Client: The target is a VOC family protein from Actinomycetes.

Target sequence: MARLHDIVIDCARPAVTARFWAAALDGYAVAPYDDAELARLRALGIAGPEDDPTVLVEPRGVGPRLWCRLVPEPKRTRNRLHLDLVSPAPP

Starting minibinder: GEQRVSIEFTAKMIEDKFPRGAEILSAKSRPEGDNLVIRTRAKDKNTKEEKTVDLPFPATPLPQ

Consultant: Every structure and change in binding discussed here is computed, not measured.

Client: I'm worried R4L, V5F, A11S and S26G in the binder might wreck binding. Should I be?

Consultant: No, together they are predicted to enhance it, so this variant becomes the parent. On the binder's first strand, L4 trades arginine's salt bridge with target D84 for packing against target D84, L85 and V86. F5 keeps its backbone pairing with target L85 and adds contact with target S87. In the following loop, S11 gains a hydrogen bond to the backbone of target D10, while G26 on the second strand, like the serine before it, only grazes target A23. Broader packing may outweigh the lost charge pair, but no single substitution can take the credit.

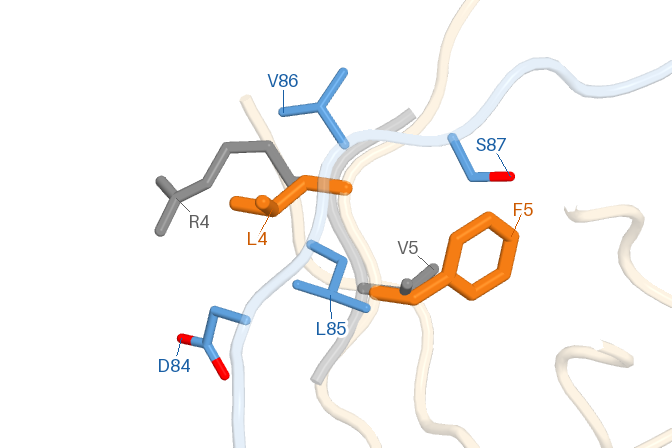
Binder V5F and R4L beside target D84, L85, V86 and S87, with old side chains gray, new ones orange and target residues blue. These views use one predicted model apiece and draw its polar contacts as dashes; the text goes by what most predictions agree on, which may be fewer bonds.

Client: Tell me whether Q3K, E15A, F18Y and A27Y affect how the binder binds the target.

Consultant: They seem to: predicted binding weakens greatly, and the parent stays. The variant has no reliable bound structure, so I can only reason from the old contacts. Binder Q3 pairs with target S87, helix residue E15 hydrogen-bonds to the backbone of target A12 and R13, and F18 rests on target V16 and F20. Alanine cannot make glutamate's side-chain bonds, and tyrosine may be too bulky where binder A27 meets target A23 and A24.

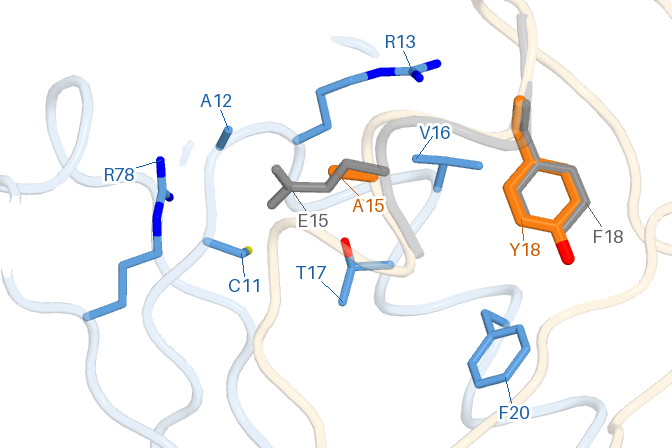
Binder E15A and F18Y near target A12, R13, V16 and F20.

Client: Does F57Y do anything to binding at all?

Consultant: Yes, it is predicted to strengthen it, and Y57 is carried forward. On the binder's fourth strand, phenylalanine touches target F20, whereas tyrosine reaches both F20 and W21. Elsewhere, binder S6 and I7 gain hydrogen bonds to target H82, while binder E8 loses its salt bridge with target R80. The benefit may come from fuller coverage of the aromatic pair, from those shifts, or both.

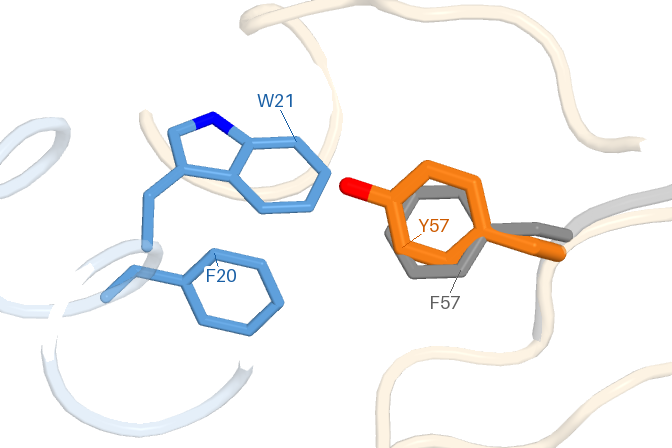
Binder F57Y beside target F20 and W21.

Client: Should I worry that F5Y, I7M, F9Y and E15S might ruin binding?

Consultant: Yes, binding is predicted to worsen sharply, so none is kept. Binder Y5 makes the same contacts as before, and M7 reaches target W21 but loses a backbone bond to target H82. Binder Y9 still touches target I9 and W21, yet gives up packing on target L81, H82 and L83 and backbone bonds to N79 and L81. Binder S15 retains only a backbone bond to target R13. A hydroxyl may fit poorly in the greasy site around position 9, though that change isn't isolated.

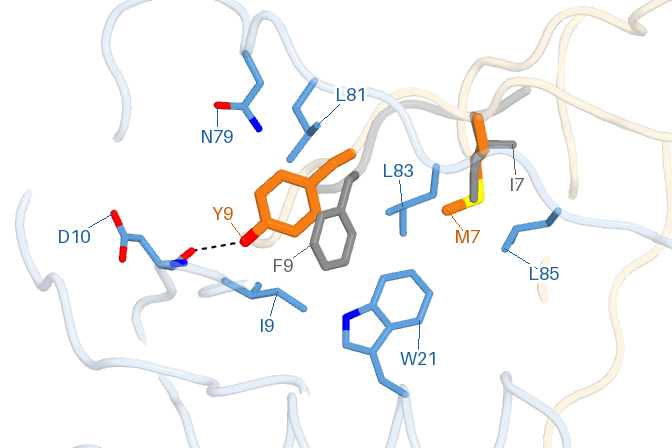
Binder F9Y and I7M among target I9, W21, L81, L83 and L85.

Client: Tell me whether F5V, F9L, P31V and L55F affect binding.

Consultant: They seem to: modelled binding improves, making this the new parent. Binder L9, just past the first strand, keeps the hydrophobic contacts with target I9, W21, L81 and L83 and the backbone bonds, using a smaller side chain. On the second strand, V31 swaps proline's contact with target P90 for packing on target A89 and backbone pairing with P88, plausibly because valine has the amide hydrogen proline lacks. Binder V5 still pairs with target L85, and F55 touches target F20 as leucine does. The gain belongs to the set.

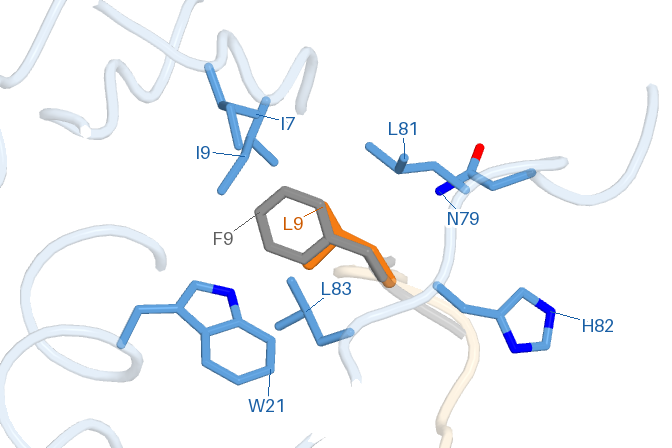
Binder F9L among target I9, W21, L81 and L83.

Client: Do Q3Y, I7D, L9V and R20M do anything to binding?

Consultant: Yes, they are expected to weaken it severely, and the parent stands. No dependable complex emerges. In the parent, binder I7 lies against target L83 and L85, an unfriendly place for aspartate's charge. Valine may underfill the site of binder L9, and methionine cannot replace the salt bridge from binder R20 to target D51. Any of these could contribute.

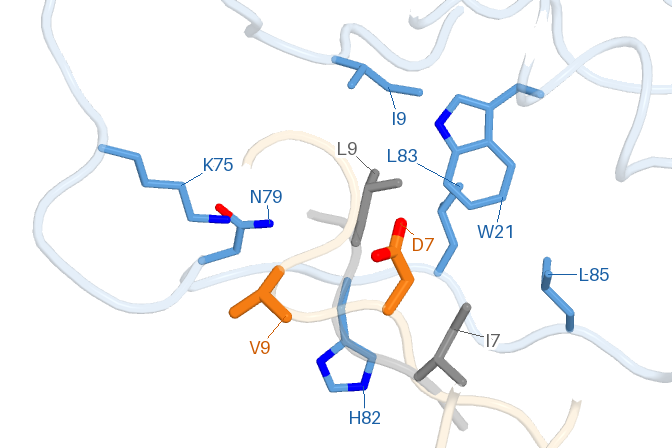
Binder I7D and L9V near target I9, W21, L83 and L85.

Client: I'm worried L62Q might spoil binding. Should I be?

Consultant: No, the prediction leaves binding about where it is, and the parent keeps leucine. Near the binder's tail, L62 rests against target D84, which glutamine hardly reaches. That contact apparently contributes little.

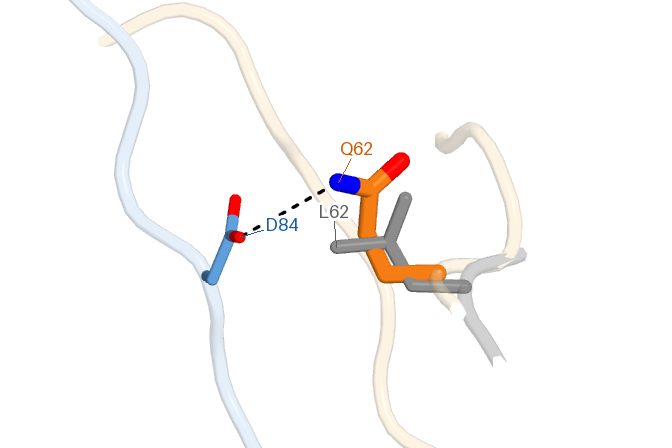
Binder L62Q beside target D84.

Client: Tell me whether V5A, I14E, F18L and R20K change how the binder binds.

Consultant: They seem to: computed binding is far weaker, so they are dropped. The variant cannot be placed with confidence. In the parent's helix, I14 nestles against target V16, T17, F20 and W21, and burying glutamate there would probably be costly. The other substitutions might also matter, for instance by disturbing binder F18's contact with target V16 or binder R20's salt bridge.

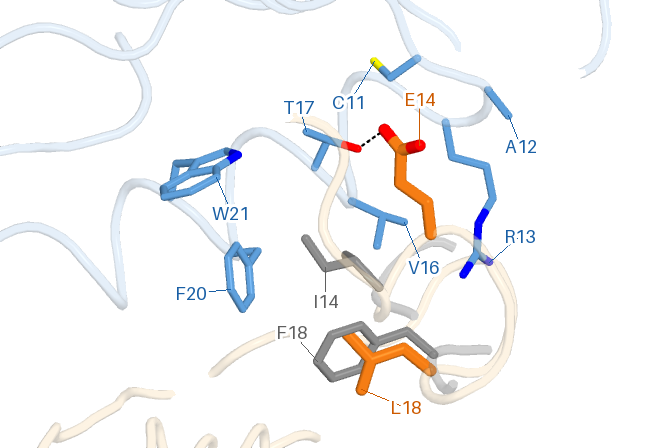
Binder I14E and F18L near target V16, T17, F20 and W21.

Client: Does S6N do anything to binding at all?

Consultant: Not really, it's predicted to be neutral, and serine stays. Both side chains on the binder's first strand hydrogen-bond to target H82 and D84. Asparagine adds some packing against the histidine without evident benefit, so either small polar residue seems to serve.

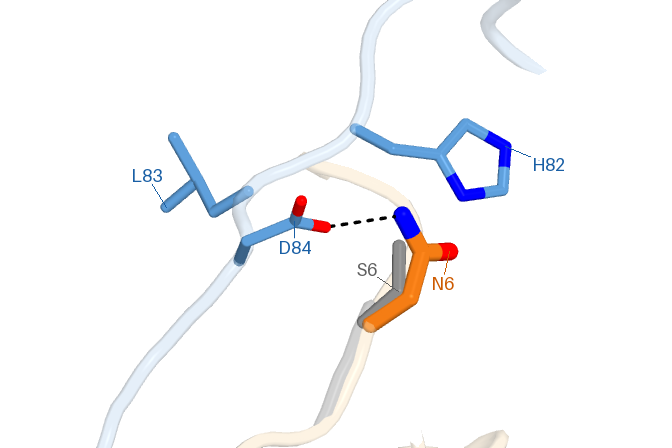
Binder S6N beside target H82, L83 and D84.

Client: Should I be concerned about I14V, E15I, T40D and F55L?

Consultant: Yes, binding is predicted to become much worse, leaving the parent unchanged. With no trustworthy bound structure, the cause is uncertain. Binder I14, T40 and F55 all surround target F20 in the parent, so shrinking side chains and adding a charge there may spoil the ring's enclosure. Isoleucine also cannot reproduce the side-chain bond from binder E15 to target A12.

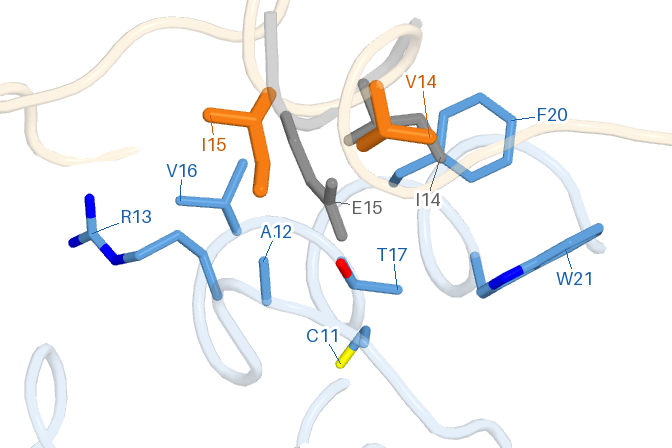
Binder I14V and E15I near target A12, R13, V16, F20 and W21.

Client: Tell me whether E2A, L4M, L9I and E15R affect binding.

Consultant: They seem to: predicted binding drops steeply, and none carries forward. Binder A2 and M4 only brush the target strand that their predecessors pack against, from D84 to S87. Isoleucine at binder position 9 loses target W21, and binder R15 loses the hydrogen bond to target A12. Binder V31 also lets go of target P88 and A89. These scattered losses may add up.

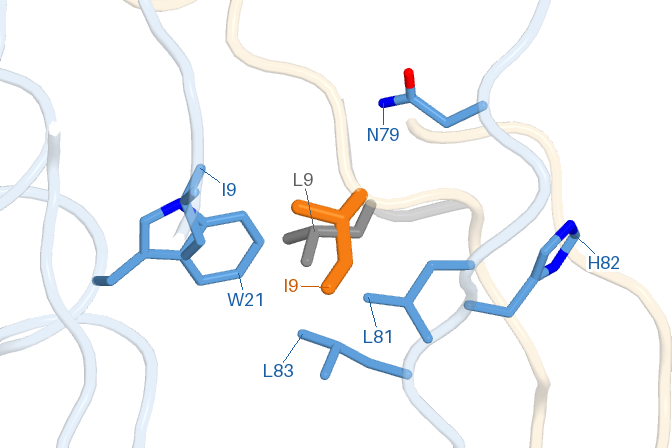
Binder L9I among target I9, W21, L81 and L83.

Client: Do R20F, A27G, R30Q and L36I make any difference?

Consultant: Yes, they weaken modelled binding greatly, so the parent remains. In a binder loop, R20 lies against target E50 and forms a salt bridge with D51. Phenylalanine loses both and merely skims target R13. Binder G27 gives up alanine's packing on target A23, while positions 30 and 36 have little target contact before or after. Losing the charge pair is a plausible cause, but an unproven one.

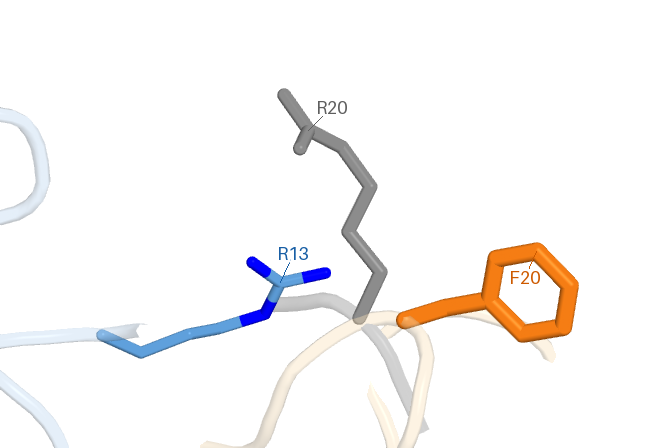
Binder R20F near target R13, with the old binder laid onto the new pose.

Client: I'm worried L36E might wreck binding. Should I be?

Consultant: Yes, binding is predicted to suffer badly, and leucine stays. On the binder's third strand, L36 only grazes target L85 and S87, and the variant has no convincing placement, so direct contacts don't explain the loss. Perhaps leucine supports the binder's own core, or a charge is poorly tolerated so near the paired strands.

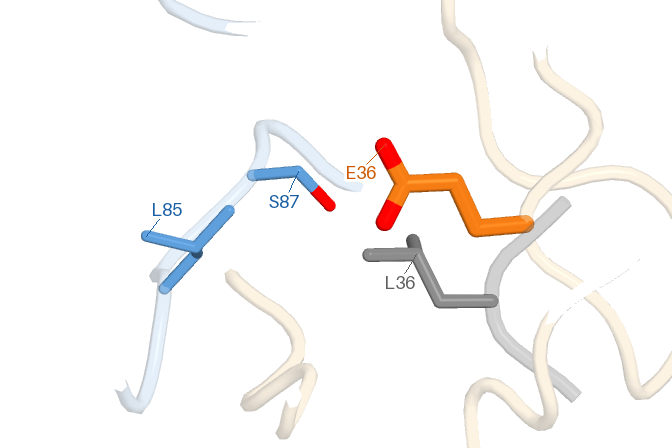
Binder L36E near target L85 and S87.

Client: Tell me whether L9F affects how the binder binds the target.

Consultant: It seems to: computed binding weakens greatly, so L9 is retained. Phenylalanine still touches target W21, L81 and L83, but loses target I9 and the backbone bonds to N79 and L81. Neighbouring binder S6, I7 and E8 lose hydrogen bonds too, as though the ring pries the strand away. Earlier parents hold F9 with its backbone bonds intact, so its fit apparently depends on the surrounding sequence.

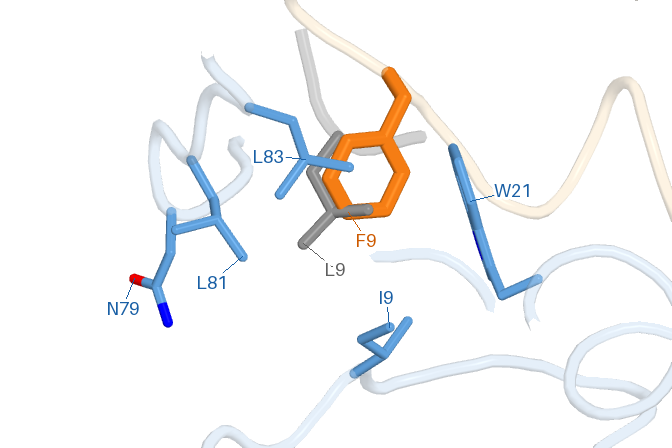
Binder L9F among target I9, W21, N79, L81 and L83.

Client: Do G1L, E8R, I14R and T40D do anything to binding?

Consultant: Yes, they are expected to weaken it drastically, and the parent holds. The bound arrangement is unresolved. In the parent, G1 pairs with target A89, and E8 sits against target R78, N79 and H82, where another arginine could be repelled. I14R and T40D both put charges where the binder covers target F20, which may also hurt.

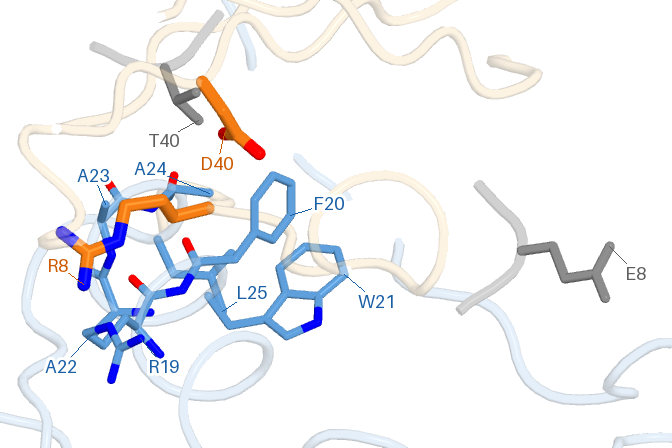
Binder E8R and T40D, with the variant laid onto the parent's pose and target R19, F20, W21 and A24 among the residues drawn.

Client: Should I worry about E2Y, L4Y, I7L and G21N?

Consultant: Yes, predicted binding is far poorer, and they aren't adopted. Again there is no reliable complex to inspect. Binder E2, L4 and I7 line the target strand in the parent, and new shapes could upset that fit. Binder G21 bonds through its backbone to target E50, in a loop that may need glycine's flexibility.

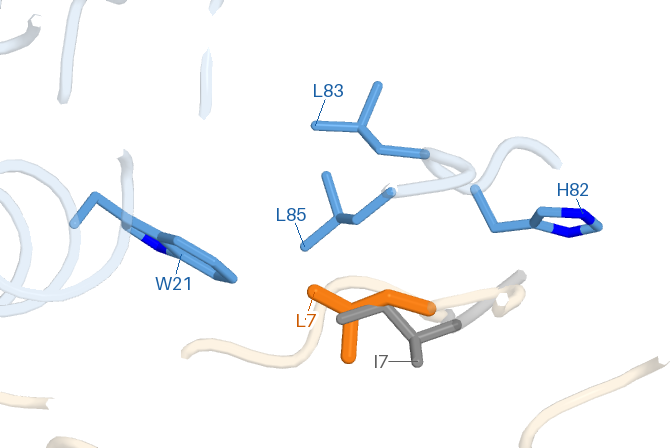
Binder I7L near target W21, H82, L83 and L85.

Client: Which design comes out best overall?

Consultant: The current parent, which differs from the start by R4L, F9L, A11S, S26G, P31V, L55F and F57Y, with position 5 back at valine. It is predicted to bind far better than the starting design, and its interface is modelled with confidence.

Final minibinder: GEQLVSIELTSKMIEDKFPRGAEILGAKSRVEGDNLVIRTRAKDKNTKEEKTVDFPYPATPLPQ

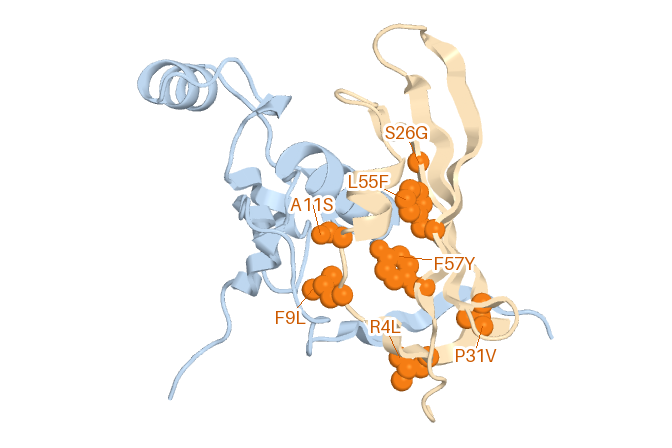
The whole final complex, with the target pale blue, the binder pale orange and side chains that differ from the start as orange spheres.

Client: So what does this target want from a binder?

Consultant: The predictions favor a first strand that pairs backbone to backbone along target L81 to A89. In the best design, binder L4 and I7 add hydrophobic packing, a small polar residue at position 6 bonds to target H82 and D84, and V31 pairs with target P88. Binder position 9 fills the site formed by target I9, W21, L81 and L83, where leucine is clearly preferred to phenylalanine in this setting.

They also favor an uncharged cover over target F20 and W21, built from binder I14, I24, I38, T40, F55 and Y57, with that tyrosine the only individually isolated gain. Around it, binder E15 bonds to the backbone of target A12, and positively charged binder R20 meets target D51.

They argue against glutamate at binder position 36, despite its slight target contact. More tentatively, since these changes come in groups, they discourage charges at binder positions 7, 14 and 40, bulk at 27, and replacing E15 or R20.